# Substitutions in a minibinder against a Chloroflexota VOC domain-containing protein

The target was a VOC domain-containing protein from Chloroflexota. Its site combined a helical stretch rich in aromatic residues, strands bearing aliphatic side chains, and a loop with accessible backbone groups.

Target sequence: MVAPAVENRPMTEEADHLKINSIDHLHLWVGNAKQAMYWWWKGFGFKPVAYSGLETGNRRFASYVLESGKIRLVVSAAYKPTDEMSAHHMLHGDGVKVIALGVDDVEDAYKATTSRGAVSAWAPREEADEHGVLRTSAIRAYGETLHVFVDRSGYHGPFAPTYQPLNLPAESAGLKPRSITSSATSSLAR

Starting minibinder, 64 residues: MSETLRRIIKLLRNGDIEGVDRVMEAALESMPDEVRESYGPELERRERKTFYQVAFSLIELQPR

Predicted complex (target, then binder):
């Protein structure tokens, strides 16, 4: 059973009983991860900092992590059209799938939210590699979006297991060597 | 936070839609031609949607 979605409830009410330390990251499911990475990098100045894909042992999806200040974005696209990520993208297009929230204790966050009616996405679990242990838990937010609670304090890798550091050339310093033209109509017209 | 994203969030909070459009257009003009050409009008429109989803998510989660 899916609990009724409320516009402000997960964040506002849960902040009163749940300590959210930070926005750990936003994870976007996209049609083409490299294309989305270039969009954020070249258009908005986010720096690509990590990659996960076939070359790093990830056979499910290609993924880039980008950072600007304290904001971390992750863009991912599955390799196979039969993957859940691909099916979701076919129905909804590119978009934010995960809002990840840094917390002190993922079990406490999970219990605080599910005891108040949040629908579990997954119970507390760990992912580990040579860089340490990453702990998460998750609840379903409105629509198909997830809130993922993250305890990153014991993990010192670039983002998560299978991600490797990415050092792209600083040639991007000439972000706009020549602009021929771009017609950007207001995207706020709904 | 990227300068463009920070400026757009501030303008959205103030309801300055003309300012949002101006800043977004400037960012799109800064993209390399080969990136813009690979996107086409439809993909560009979808990427704008995703950008605004990111911006609104950050607004709702403000640590203030």
């Amino acid at each position: 059973m899916v609990a009724p979605a409320v516009e402000n409830r997960p964040m506002t009410e849960e902040a009163d009983h749940l300590k959210i330390n930070s926005i750990d990251h936003l994870h976007l499911w996209v049609g083409n991860a490299k294309q989305a990475m270039y969009w954020w990098w070249k258009g908005f100045g986010f720096k690509p900092v990590a990659y996960s894909g076939l070359e790093t042992g990830n056979r499910r999806f290609a993924s880039y992590v980008l950072e600007s200040g304290k904001i971390r974005l992750v863009v991912s696209a599955a390799y196979k059209p039969t993957d859940e990520m691909s099916a979701h993208h076919m129905l909804h297009g590119d978009g934010v799938k995960v809002i990840a929230l840094g917390v002190d204790d993922v079990e406490d966050a999970y219990k605080a939210t599910t005891s108040r009616g949040a629908v579990s996405a997954w119970a507390p679990r760990e992912e580990a590699d040579e860089h340490g242990v990453l702990r998460t838990s998750a609840i379903r937010a409105y629509g198909e979006t997830l809130h993922v609670f993250v305890d990153r304090s014991g993990y010192h890798g670039p983002f998560a297991p299978t991600y490797q550091p990415l050092n792209l050339p600083a040639e991007s310093a000439g972000l706009k060597p020549r602009s021929i033209t771009s017609s950007a109509t207001s995207s706020l017209a709904r | 936070m990227s300068e463009t994203l920070r400026r757009i969030i501030k303008l959205l909070r103030n309801g300055d839609i003309e300012g949002v459009d101006r800043v977004m257009e400037a960012a799109l003009e800064s993209m390399p031609d080969e990136v813009r050409e690979s996107y086409g009008p439809e993909l560009e429109r979808r990427e704008r949607k995703t950008f605004y989803q990111v911006a609104f998510s950050l607004i709702e989660l403000q640590p203030r």

In the starting model, binder helices 1 and 2 lay against target W39, F44 and F46, and helix 3 met target Q35 and W39. Helix 4 hydrogen-bonded to the target backbone at H92, D94 and V96 and continued across the hydrophobic strands.

All structures were predicted, and every effect reflects a comparison of computed interface scores rather than a measurement. Each round applied one or two substitutions to the best design so far, termed the current lead.

## Round 1: L12H and E25F

With L12H and E25F, predicted binding was much weaker than for the starting design. Neither binder L12 in helix 1 nor E25 in helix 2 had made a consistent target contact, and the variant could not be placed reliably. An effect on the binder's own fold is possible, but the contacts did not explain the loss.

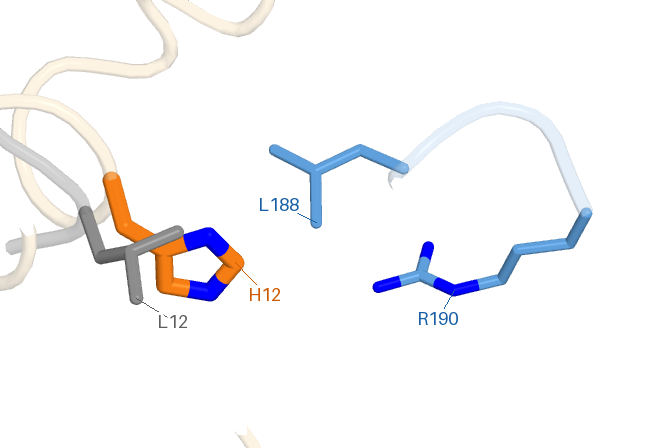
L12H, overlaid on the earlier pose near target L188 and R190, with the old side chain in gray, the new one in orange and target residues in blue. Each close-up shows one of several predicted models, with close polar atoms joined by dashes; only those that persist from model to model count as bonds in the text.

## Round 2: T4S

T4S was predicted to impair binding. Binder T4 in helix 1 had rested against target F44, whereas the serine variant had no dependable pose. Serine keeps the hydroxyl but lacks the methyl group, which may have supplied useful nonpolar contact with the ring.

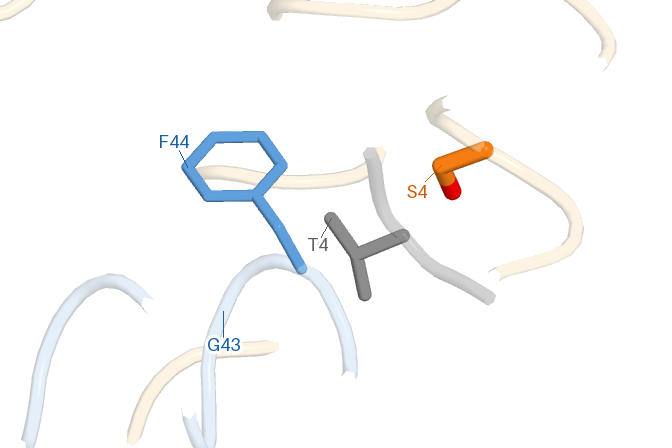
T4S beside target G43 and F44.

## Round 3: R36L and L58K

The pair R36L and L58K came out behind in the prediction, with an uncertain placement. Binder R36 in helix 3 had lacked a steady partner, but L58 in helix 4 had packed against target L26 and I71. Burying a charged lysine there would probably be costly, although its effect was not separated from that of R36L.

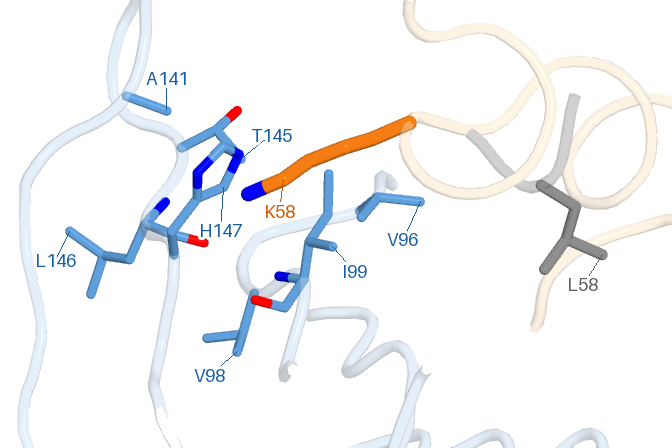
L58K, overlaid on the earlier pose, with target V96, V98, I99, A141, T145, L146 and H147.

## Round 4: L28F

L28F was inferior by the score. The binder's leucine in helix 2 had leaned on target W39, and no reliable arrangement emerged with phenylalanine. Both side chains are hydrophobic, so the larger, flatter ring may simply have fitted poorly beside the tryptophan.

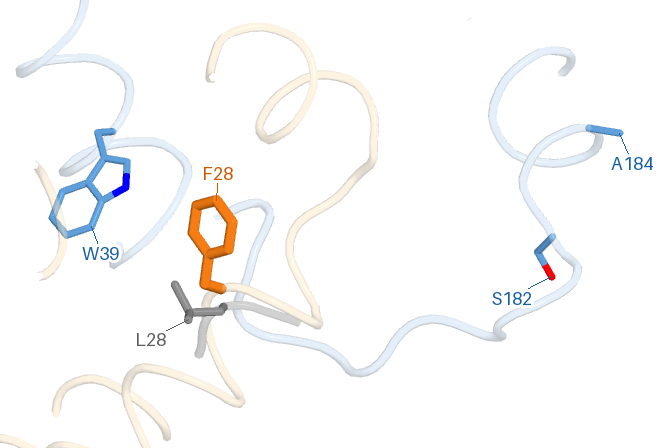
Binder L28F with target W39, S182 and A184.

## Round 5: S2L and K49R

Together, S2L and K49R made predicted binding far weaker and left the pose unresolved. Binder S2 had hydrogen-bonded to the backbone of target F44 and also contacted F46 and S68, while binder K49 had bonded to the backbone of target H92 and D94. Leucine has no hydroxyl, and arginine presents its donors differently from lysine, so either substitution could have disturbed a polar attachment.

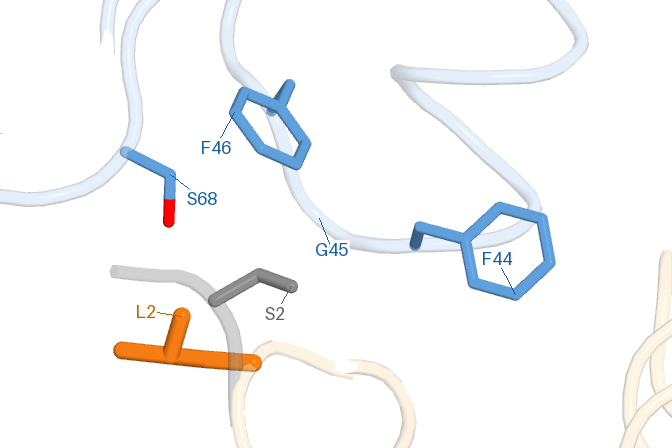
S2L among target F44, G45, F46 and S68.

## Round 6: A27P

The A27P variant fell behind the starting design in the prediction. Binder A27 had only grazed target F44, yet the variant could not be positioned with confidence. Proline lacks the backbone amide hydrogen used within a helix and may have distorted helix 2, which carried the contacting residues M24 and L28.

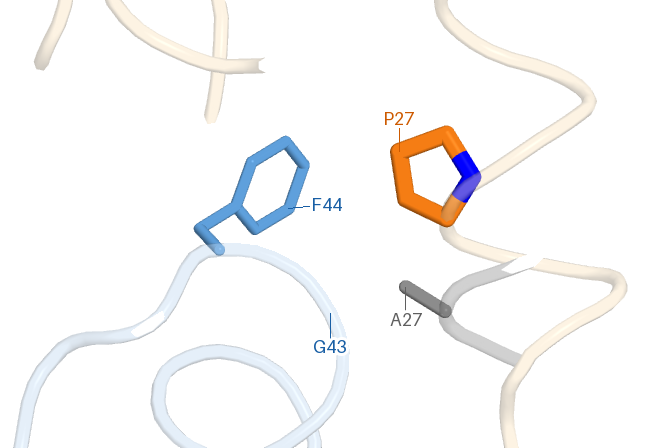
A27P next to target G43 and F44.

## Round 7: S2K and E29D

S2K with E29D left predicted binding about the same, so the starting design remained the current lead. Binder K2 lay against target G45, giving up the serine's contacts with F44, F46 and S68. The pose shifted, and binder M1 lost its hold on target S68 and I71. Binder position 29 had no regular contact in either form. The original arrangement at the binder's N terminus thus appeared to be replaceable.

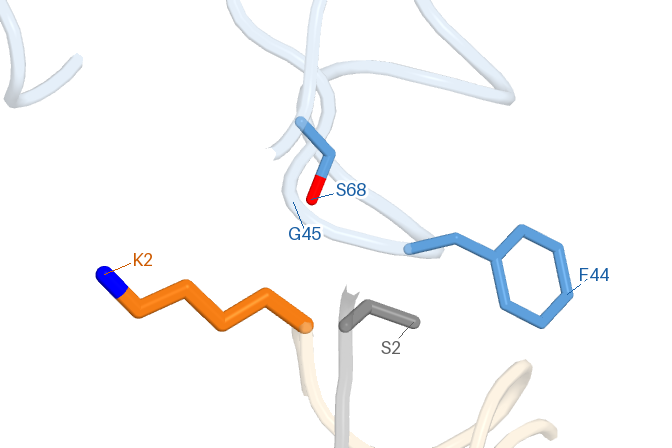
S2K with target F44, G45 and S68, the earlier binder overlaid on the new pose.

## Round 8: R46Q and T50A

R46Q and T50A were predicted to improve binding, and both were carried forward. In helix 4, binder R46 had only skimmed target H89, G93 and D94, whereas glutamine settled against G93 and hydrogen-bonded to the D94 backbone. Binder T50 had bonded to that backbone and packed against target L28, while alanine made only light contacts.

Binder E47 and Q53 also gained packing against target D94 and V96, respectively. Glutamine may have taken over the backbone bond while the smaller alanine let the helix sit closer, but this round could not apportion the gain.

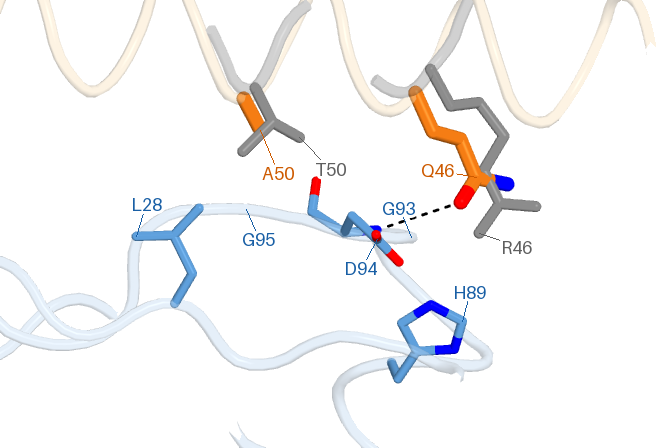
T50A and R46Q with target L28, H89, G93, D94 and G95.

## Round 9: T4L and L43I

The variant carrying T4L and L43I was markedly inferior to the new lead by the score. Binder L4 still met target F44, and binder I43 kept a faint contact with target Q35 but none with D94. The pose moved, and packing against target D94 passed from binder E47 to A50. Extra bulk at position 4 or a β-branched residue in helix 4 could have displaced the binder.

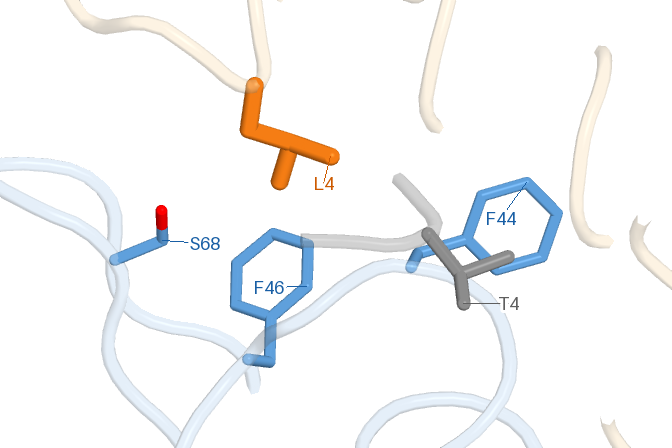
T4L with target F44, F46 and S68, the earlier binder overlaid on the new pose.

## Round 10: A27L and L58V

Predicted binding was much weaker after A27L and L58V. Binder A27 by now rested on target F44, and leucine extended that contact to G43. At binder position 58, the shorter valine retained target I71 but no longer reached L26. Poorer coverage of the strands, crowding near target F44, or both may have been responsible.

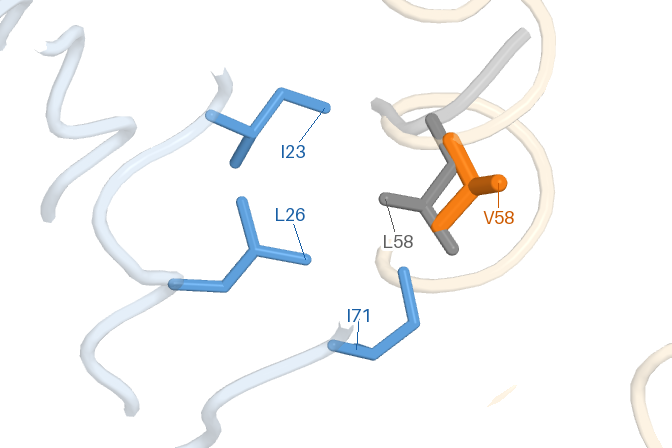
L58V facing target I23, L26 and I71.

## Round 11: E47I and K49H

E47I and K49H came out far behind in the prediction, without a trustworthy pose. Binder E47 had packed against target W39 and D94, placing two negative charges close together. Isoleucine removed that charge, but any benefit was outweighed. Histidine may have been too short to reproduce the bonds from binder K49 to the backbone of target H92 and D94, or isoleucine may have suited its partly polar surroundings poorly.

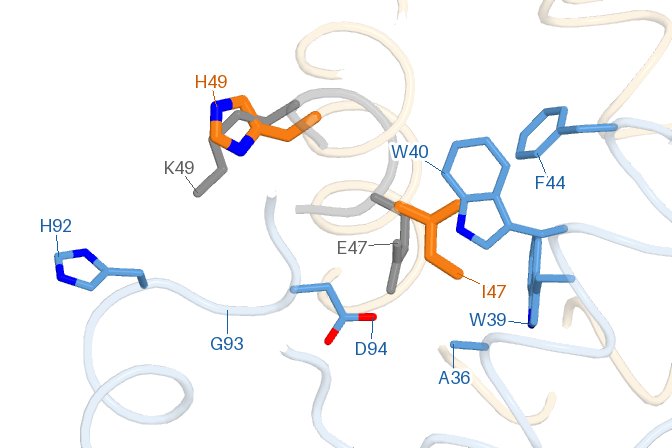
E47I and K49H with target A36, W39, W40, F44, H92, G93 and D94.

## Round 12: Y39F

Y39F gave stronger predicted binding and joined the current lead. The binder's tyrosine in helix 3 had packed against target Q35 and W39 and hydrogen-bonded to the Q35 backbone. Phenylalanine preserved the packing without the bond. This suggested that the ring supplied the useful interaction, and that the hydroxyl's bond did not repay the cost of removing it from water.

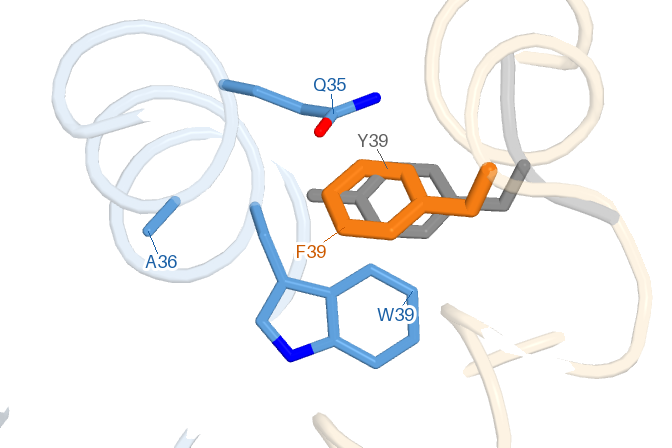
Binder Y39F against target Q35, A36 and W39.

## Round 13: M24L

M24L was predicted to impair binding severely. Both side chains reached target F44 from helix 2, and the only contact lost was elsewhere, between binder E44 and target W39. Branched leucine may have been less adaptable than flexible methionine, although the contacts hardly accounted for so large an effect.

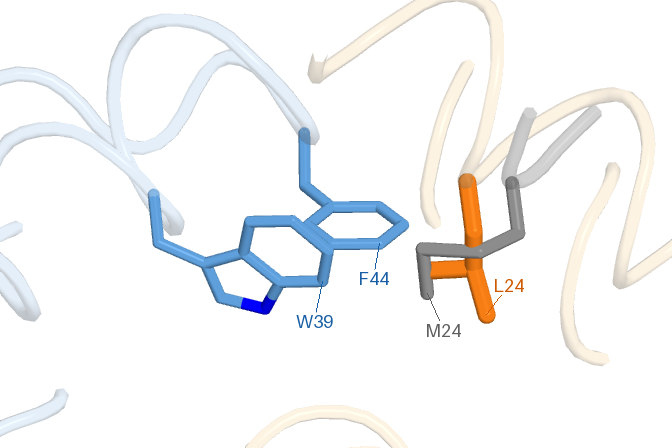
M24L with target W39 and F44, the earlier binder overlaid on the new pose.

## Round 14: S2P

S2P was essentially level with the current lead by the score and was not retained. Proline lost the serine's hydrogen bonds to target F44 and S68 but packed against both residues and F46. It is often accommodated at the start of a helix, and here its packing may have offset the missing bonds.

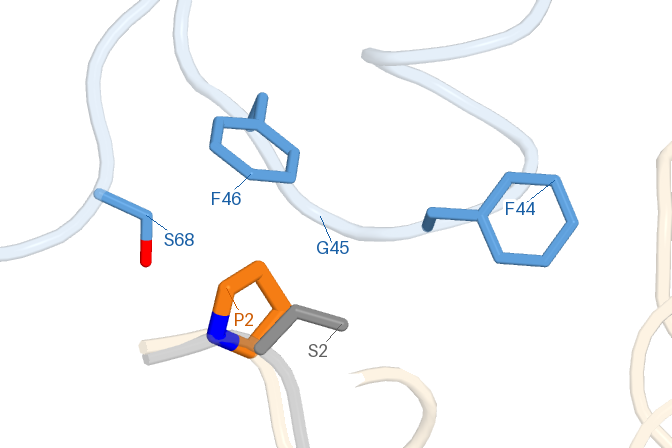
S2P alongside target F44, G45, F46 and S68.

## Round 15: E34D and E47N

The design with E34D and E47N was superior by the score and became the current lead. Binder position 34 in helix 3 exchanged contact with target P177 for I180. Binder N47 stayed against target W39, gained a hydrogen bond to Q35 and no longer put a negative charge beside D94.

Binder Q46 also gained packing against target D94, while binder S38 lost a backbone bond to target Q35 and binder E44 drew away from target W39. Relief of repulsion, together with the new bond, was a plausible cause, but neither substitution was tested alone.

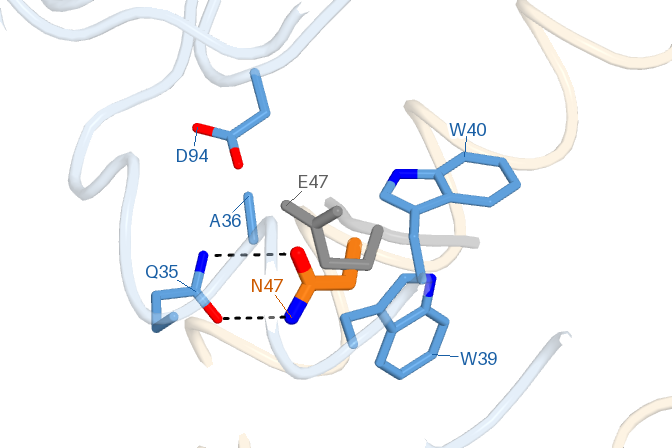
E47N with target Q35, A36, W39, W40 and D94.

## Round 16: A27L and E44L

Combining A27L with E44L greatly weakened predicted binding, and the variant's placement was unreliable. Binder A27 had sat against target F44, while binder E44 in helix 4 had only brushed target W39. A second large loss involving A27L hinted at limited room at position 27, although another substitution accompanied it both times.

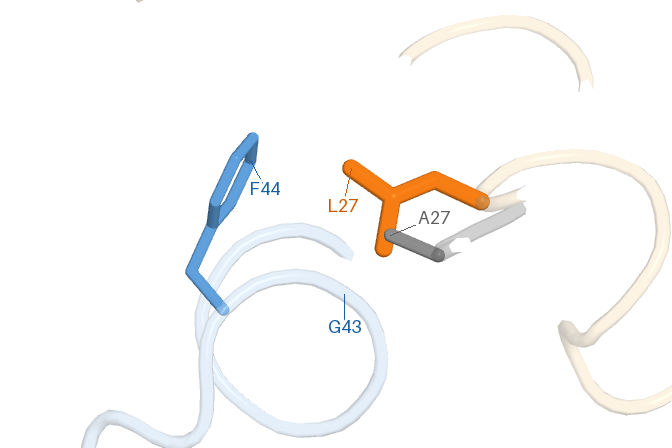
A27L near target G43 and F44.

## Round 17: Q46R

The reversion Q46R put the design far behind the current lead in the prediction. Glutamine had packed against target G93 and D94 and bonded to the D94 backbone, whereas arginine made only glancing contact with H89 and D94. Binder K49 also lost its bond to that backbone. This single substitution supported a role for glutamine itself, whose fit to the loop apparently mattered more than a positive charge near the aspartate.

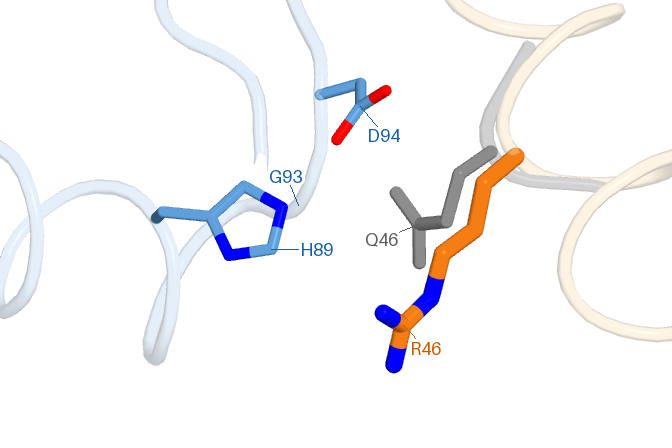
Q46R beside target H89, G93 and D94.

## Round 18: E44V and F51M

E44V and F51M produced no appreciable change in predicted binding, and the current lead was kept. Binder V44 packed against target W39, which glutamate had scarcely reached. Binder M51 preserved the phenylalanine's contacts with target W40 and F44. A flexible hydrophobic chain may therefore suffice at this helix 4 position, unless opposing effects of the two substitutions cancelled.

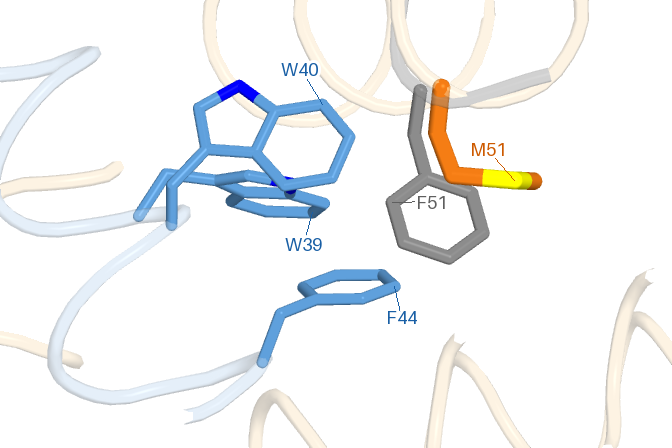
F51M with target W39, W40 and F44.

## The final design: E34D, Y39F, R46Q, E47N and T50A

The best design was the lead established in round 15. Its predicted binding was much stronger than that of the starting design, and its interface was modelled with confidence.

Final sequence: MSETLRRIIKLLRNGDIEGVDRVMEAALESMPDDVRESFGPELERQNRKAFYQVAFSLIELQPR

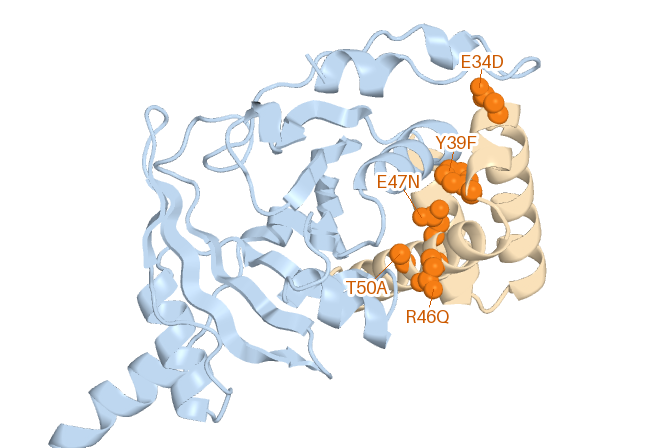
The whole final complex, with the target in pale blue, the binder in pale orange and side chains that differ from the start as orange spheres.

## What the predictions favored

The predictions favored closely fitted nonpolar side chains around target W39, W40 and F44. On the binder, these were methionine at 24, leucine at 28, phenylalanine at 39, and phenylalanine or possibly methionine at 51, supported by T4 and a small residue at 27. Binder V54, L58 and L61 covered the aliphatic strands, although only position 58 was varied.

At the target segment from H92 to V96, the preferred design bonded to the backbone through binder Q46, K49 and Q53, with glutamine at 46 having the most direct support. Alanine at 50, neutral asparagine at 47 and aspartate at 34 were each favored as part of a pair. Binder position 2 was more permissive, accepting proline or, alongside E29D, lysine.

The predictions argued against arginine at binder position 46, proline within helix 2, and even the conservative changes T4S, M24L and L28F around the target's aromatic rings. Less certainly, because the evidence came from paired substitutions, they also favored avoiding extra bulk at 27, a negative charge at 47, replacement of lysine at 49, and a charged or shorter side chain at 58.